A minibinder for a cyanobacterial SH3 domain-containing protein

The starting design is a 65-residue minibinder that lays its first and third helices across strands and loops of its target, an SH3 domain-containing protein from Cyanophyceae.

The target sequence, possibly a single domain: MKLNGLRLALGTGLVMGLSMPAIAQMAEVPTPNRSGDYTTAIMQGNRGNYYNRRWLVVDPDPTYLNCRLSPNGVVRSRIAPGAILTAEFVRNEAIVFQNGAPWLRVRGTDALTFAQPGQTLGTCYVRANRQYIAPINEDAR

The starting binder: MEPSSEERRRFILQMRQIILDGGGDPDRARARLAERIRTDPELARFREWLERMFEEMLRFRRRAA

Folding the sequences together gives this model.
């Protein structure tokens, strides 16, 4: 079972630089841009697109993440850190732009956080920025 | 100390799993987090942040129940 030493991880000029240093880097998820924004929820693979449907809430403030009825709109739900959001894709995309800022369209979550008793989670929007959310690699388990 | 966004992703996933494995028992979940912090130097660097975030995650789970 211990055969690995041959990874060619000599590392020295792995000039390819393409994520070979770590196995986890072979599992592809959308990458945020320089502002930390996620501009798409789709990754292109060898045989077509992967739809990243599951997103983790990683808000650095321990309060909650607002999920709004429309981008920049009224808060519909407040979502706990550690919740997994299910993205809703319309016309092959779950990211919607409002005034140049991307928002993830969310259909549901595995955690229940309600601003008011009895309110159910419906479609709502969260800022699609790495300060608040991160895509989950479905293939990693 | 505050973790980076990539560190937050990894730590929150670990804490989420600890809470789920605790089966709704917050004391069991807390004990497991404390053990992970004691045995993992990367987590130990962020103990205060981890404990604060973990308590918020536990609080939300209770309210949802």

The first helix covers the target's Leu56, Val58 and Ile84, while the third meets its Pro62, Tyr64 and Pro81. All structures and binding outcomes here are computed, and none has been checked by experiment. Each mutant is made from, and compared with, the best design so far, called the template.

The binder's Glu56, on the third helix, rests against the target's Pro62. How would Glu56Thr change the interaction? It is predicted to strengthen it, and this mutant becomes the template. Threonine meets the target's Tyr64 and Pro81, although the binder's Ser5 eases away from target Arg130. A short, uncharged side chain probably suits these rings better.

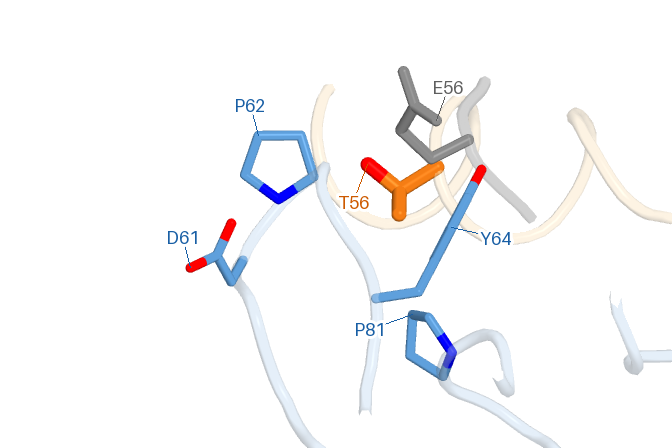
Glu56Thr, with the old side chain gray, the new one orange, and target residues including Pro62, Tyr64 and Pro81 blue. Throughout, dashed lines are the polar contacts of just the one model drawn; the discussion ignores those that don't recur across predictions.

Next door, the binder's Met57 touches the target's Pro81. Does Met57Tyr make a stronger binder, a weaker one, or neither? A much weaker one, by prediction. Tyrosine hydrogen-bonds to the backbone of target Gly82 and reaches target Leu112, but the binder shifts, suggesting that the rigid ring fits only at the expense of the overall placement.

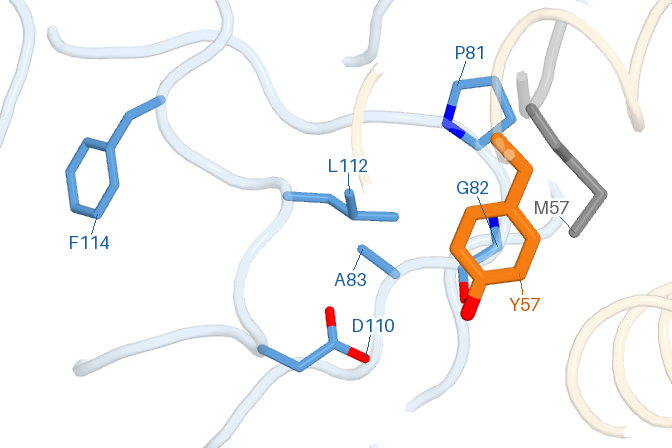
Met57Tyr near the target's Pro81, Gly82 and Leu112.

On the first helix, Arg16 hydrogen-bonds to the target's Gly82 backbone, lies against its Ile84 and forms a salt bridge with its Asp110. How does Arg16Leu alter recognition? Predicted recognition worsens sharply, and the binder has no reliable placement. Leucine can supply neither polar interaction, which is the likely cause.

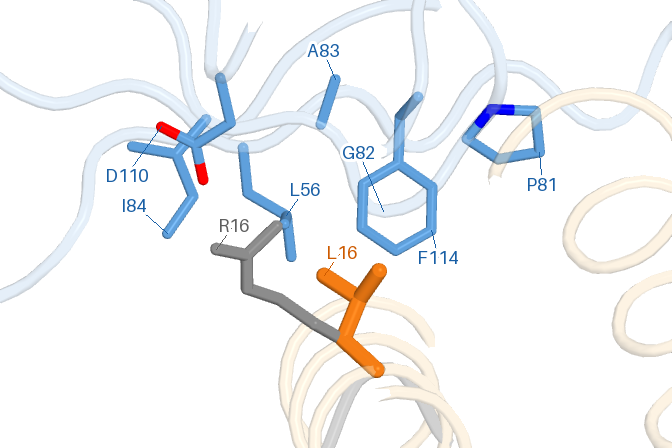
Arg16Leu overlaid on the template's pose, near target Gly82, Ile84 and Asp110.

The third helix's Met53 lies against the target's Pro60 and Pro81. What would Met53Ala do to the interaction? It is expected to weaken it. Alanine keeps the Pro60 contact but loses Pro81, apparently being too short to span both rings.

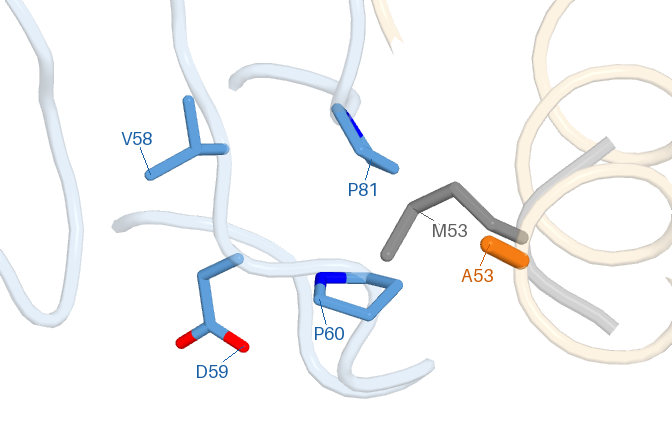
Met53Ala beside the target's Pro60 and Pro81.

Early in the first helix, Ser5 grazes target Arg130, while the binder's Arg16 holds target Gly82, Ile84 and Asp110. Is Ser5Asp/Arg16Met stronger, weaker or unchanged as a binder? It is predicted to be far weaker, with no dependable bound arrangement. Losing arginine's polar contacts is a plausible reason, but this pair alone cannot separate the two changes.

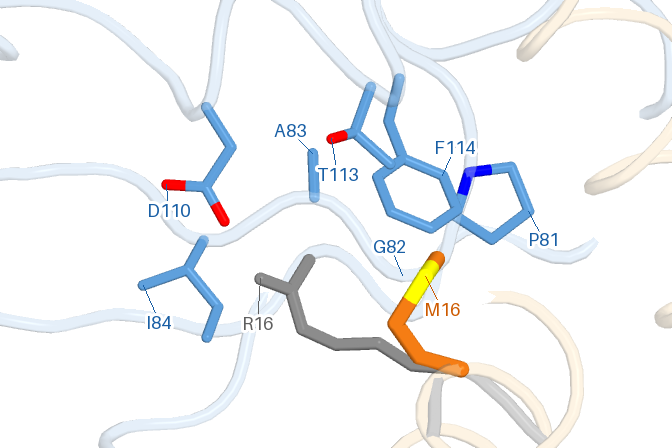
Arg16Met overlaid on the template's pose, near target Gly82, Ile84 and Asp110.

On the third helix, Arg52 makes no lasting contact, whereas Phe60 touches the target's Tyr64, Ala80 and Ala115. How does Arg52Gln/Phe60Ala affect recognition? Modelled recognition improves, and both changes enter the template. Gln52 also has no regular partner, and Ala60 keeps only Tyr64. The contacts do not explain the gain, and neither change can be credited alone.

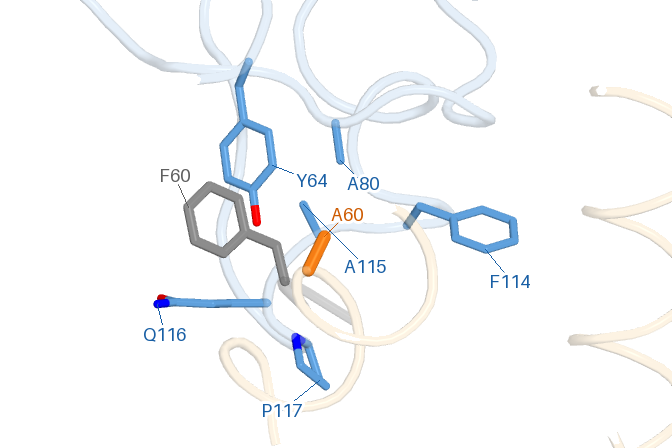
Phe60Ala near the target's Tyr64, Ala80 and Ala115.

The binder's last residue, Ala65, just brushes target Pro117. How would Ala65Leu change the interaction? The prediction is that it likely wouldn't, and the template keeps alanine. Leucine finds no lasting partner, so its extra nonpolar surface seems to go unused.

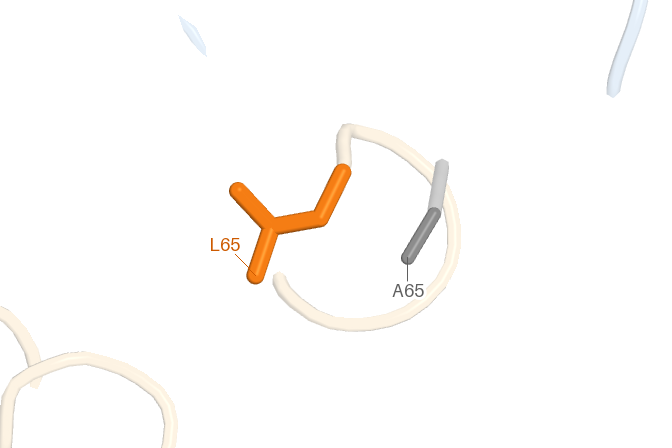
Ala65Leu, with the template overlaid on the mutant's pose and no target residue close enough to draw.

The binder's Arg16 now bonds to the target's Gly82 backbone and touches its Ile84 and Phe114; Ile19, a helical turn further along, also meets that phenylalanine. Would you class Arg16Met/Ile19Asp as stronger, weaker or unchanged? Computed binding is far weaker. The binder sits differently, with Met16 against target Val58 and Pro60 and Asp19 disengaged. Both the lost hydrogen bond and a charge introduced beside an aromatic ring may contribute.

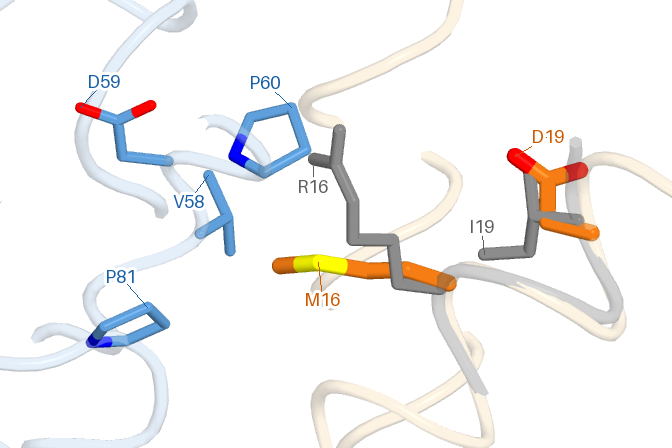
Arg16Met/Ile19Asp, with the template overlaid on the mutant's pose, near target Val58 and Pro60.

The binder's Met53 still spans target Pro60 and Pro81. What does Met53Arg do to recognition? It becomes much worse in the prediction, which yields no trustworthy placement. Arginine has the length that alanine lacks but brings a charge to the prolines, so this site appears to need both reach and nonpolar character.

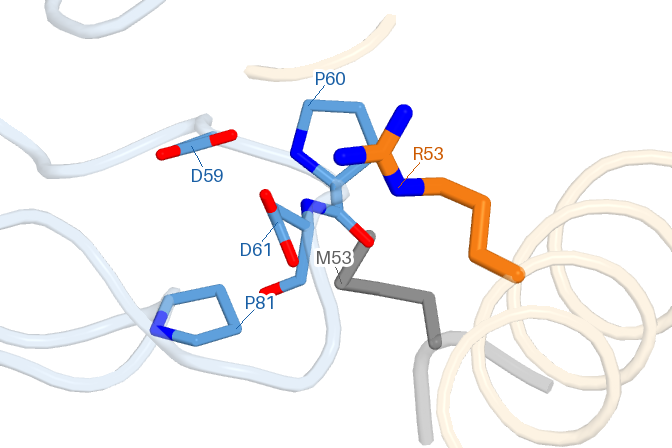
Met53Arg overlaid on the template's pose, near target Pro60 and Pro81.

Ile12, in the middle of the first helix, nestles against the target's Leu56 and Val58. How would Ile12Lys affect the interaction? It is predicted to weaken it greatly, leaving the binder's position uncertain. Burying lysine's charge against these hydrophobic side chains is probably too costly.

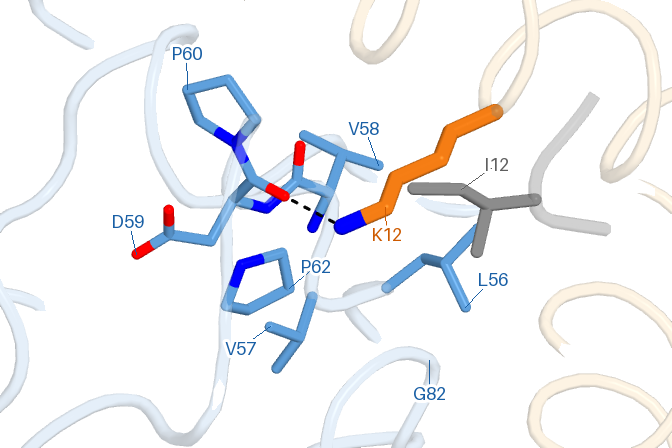
Ile12Lys near the target's Leu56 and Val58.

In the current template, Ser5 lies against target Arg130. Does Ser5Asp alone give a stronger binder, a weaker one, or no change? A stronger one, by prediction, and it becomes the template. Aspartate keeps the contact and adds a salt bridge to Arg130, while the binder's Ala60 gains a backbone hydrogen bond with target Tyr64. Charge pairing is the likely benefit, which also points to Arg16Met as the harmful half of Ser5Asp/Arg16Met.

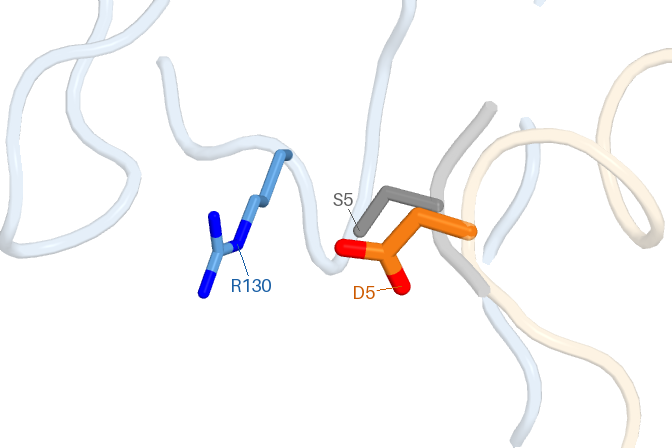
Ser5Asp beside the target's Arg130.

With the binder's Asp5 paired to target Arg130 and its Met57 against target Pro81, how does Asp5Trp/Met57Leu alter recognition? Computed recognition worsens greatly, and no convincing bound position emerges. Tryptophan cannot form the salt bridge, and branched leucine may fit the proline less well, but their shares of the loss are unknown.

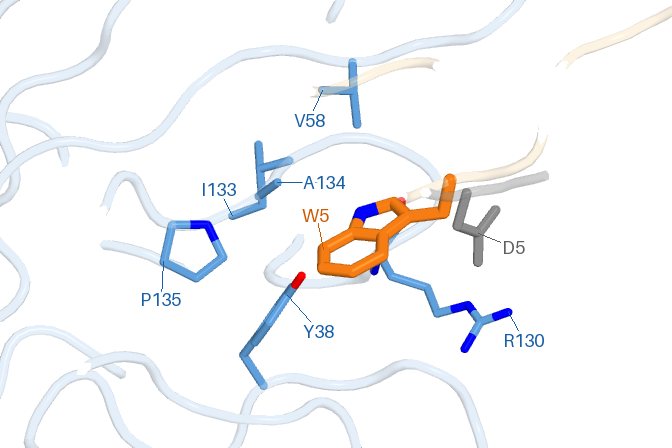
Asp5Trp near the target's Arg130, Ile133 and Ala134.

The binder's Ile12 now touches target Pro81 as well as Leu56 and Val58. What would Ile12Met do to the interaction? It is expected to weaken it severely. Methionine retains only Val58, and the binder shifts: its Arg8 loses a hydrogen bond to the Val58 backbone, its Arg16 leaves target Phe114, and its Met53 leaves Pro81. Being hydrophobic seems insufficient here without isoleucine's compact, branched shape.

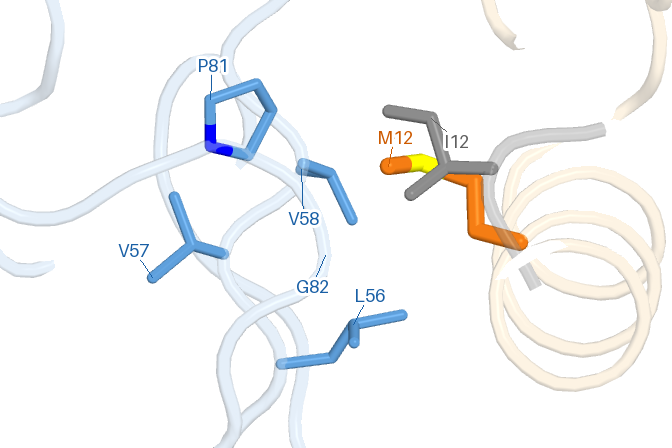
Ile12Met near the target's Leu56, Val58 and Pro81.

Leu20 on the first helix skims target Thr113, and Arg63 on the third rests against target Pro117. Is Leu20Phe/Arg63Glu stronger, weaker or the same? Predicted binding is far weaker. The binder adopts another pose, with Phe20 lacking a regular partner and Glu63 faintly contacting target Thr31, Pro32 and Asn33. Added bulk, reversed charge or both could be responsible.

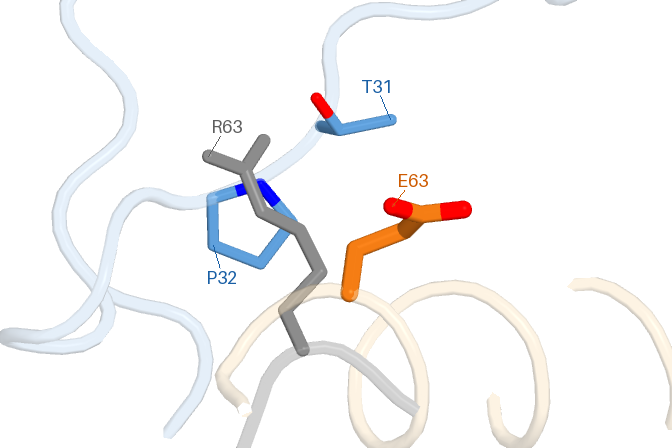
Arg63Glu, with the template overlaid on the mutant's pose, near target Thr31 and Pro32.

The third helix's Arg61 leans on target Thr113. How does Arg61Glu affect recognition? Modelled recognition worsens. Glutamate forms a salt bridge with target Arg130, but in a different pose. The new charge may favor an arrangement that fits less well overall.

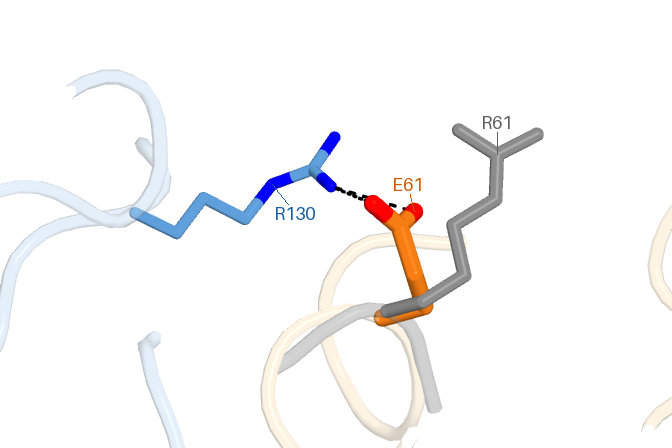
Arg61Glu, with the template overlaid on the mutant's pose, near target Arg130.

In this template, Arg16 touches the target's Ile84, Thr113 and Phe114, besides bonding to its Gly82 backbone and pairing with its Asp110. How would Arg16Leu change the interaction in this setting? It is again predicted to weaken it greatly. Leucine keeps only Ile84 and the binder shifts, parting its Ile19 from Phe114 and breaking its Ala60 hydrogen bond with target Tyr64. Arginine thus appears to help position both helices.

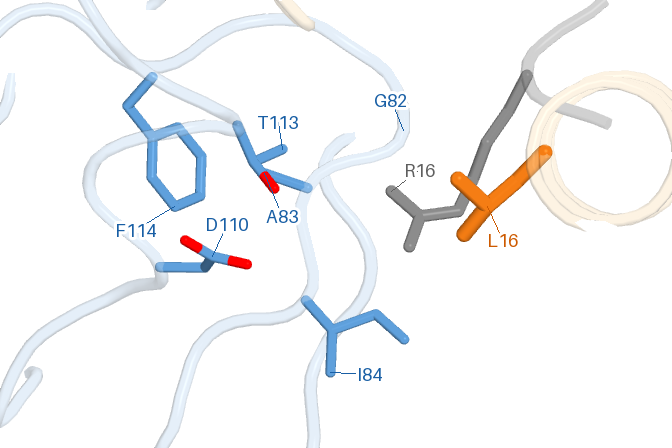
Arg16Leu near the target's Ile84, Asp110 and Phe114.

Starting from those same arginine contacts, does Arg16Lys make a stronger binder, a weaker one, or neither? A far weaker one, as computed. The binder lies differently, and lysine merely grazes target Pro60. Positive charge alone seems unable to replace arginine's flat guanidinium group, which can donate hydrogen bonds in several directions.

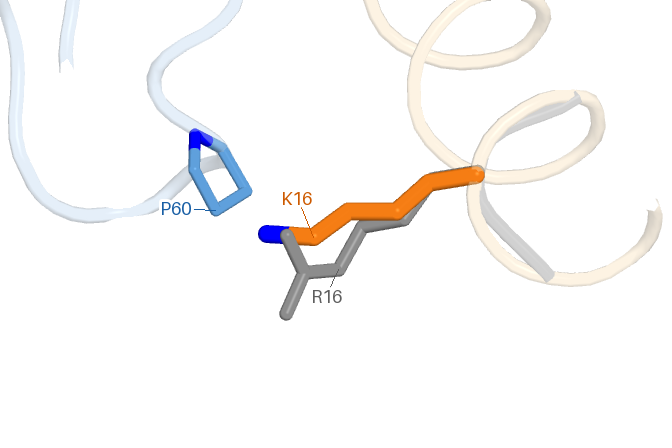
Arg16Lys, with the template overlaid on the mutant's pose, near target Pro60.

The binder's Thr56 sits among target Pro62, Tyr64 and Pro81. What does Thr56Ile do to recognition? Predicted recognition worsens sharply. Isoleucine keeps both prolines but loses Tyr64. The binder's Ala60 also loses its hydrogen bond with that tyrosine, and its Arg16 and Ile19 leave target Phe114. Since both glutamate and isoleucine fare worse than threonine, the site probably prefers something small, polar and neutral.

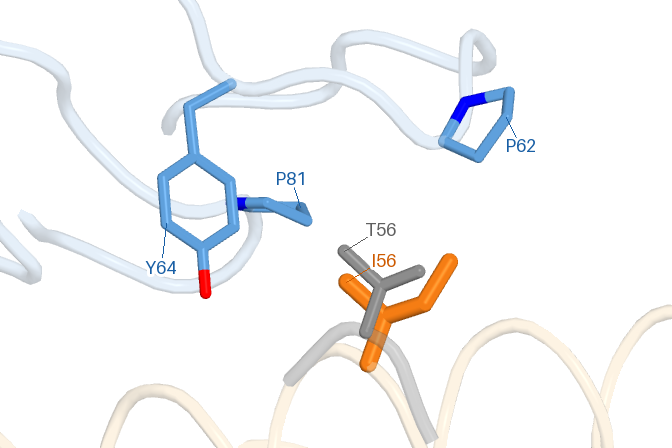
Thr56Ile near the target's Pro62, Tyr64 and Pro81.

Consider again the binder's Arg16, bonded to target Gly82 and Asp110 and lying along target Ile84, Thr113 and Phe114. How would Arg16Gln change the interaction? It is expected to weaken it greatly, and the binder cannot be placed with any certainty. Glutamine can donate hydrogen bonds, but presumably lacks the reach and charge needed here.

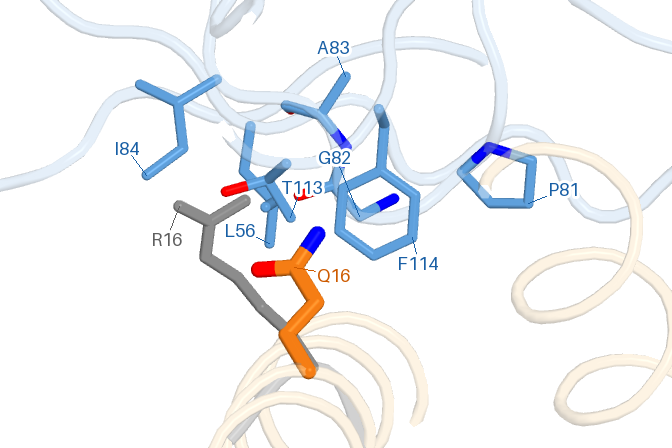
Arg16Gln overlaid on the template's pose, near target Gly82, Ile84 and Phe114.

The best design overall carries Ser5Asp/Arg52Gln/Glu56Thr/Phe60Ala. Its interface is modelled with confidence, and it is predicted to bind far better than the starting design.

Its sequence: MEPSDEERRRFILQMRQIILDGGGDPDRARARLAERIRTDPELARFREWLEQMFETMLRARRRAA

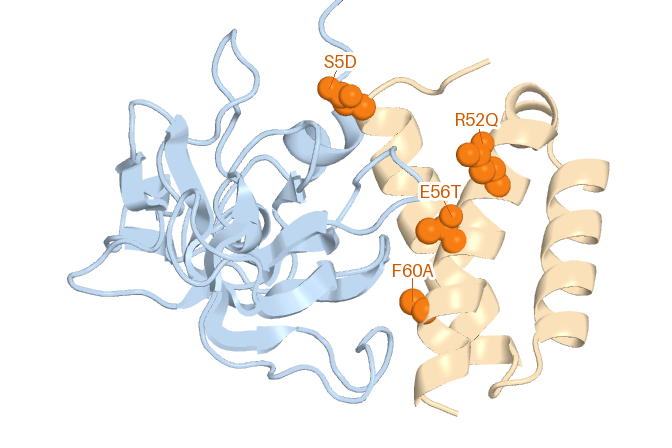
The final complex, with the target pale blue, the binder pale orange, and side chains that differ from the start as orange spheres.

On the binder's first helix, the predictions favor arginine at position 16, where it links the target's Gly82 backbone and Asp110 while lying against its Ile84, Thr113 and Phe114. They favor isoleucine at 12, fitted to target Leu56, Val58 and Pro81, and aspartate at 5, opposite target Arg130. On the third helix, they prefer a long, nonpolar methionine at 53 across target Pro60 and Pro81, a small threonine at 56 beside target Tyr64, and a flexible methionine at 57. Alanine suffices at 60, at least alongside glutamine at 52.

The predictions disfavor positive charge at binder positions 12 and 53, trimming 53 to alanine, extra bulk at 56 or 57, and reversing the charge at 61. Even mild-looking swaps such as Arg16Lys and Ile12Met fare badly, and a new hydrogen bond or salt bridge appears to help only when both helices stay in place.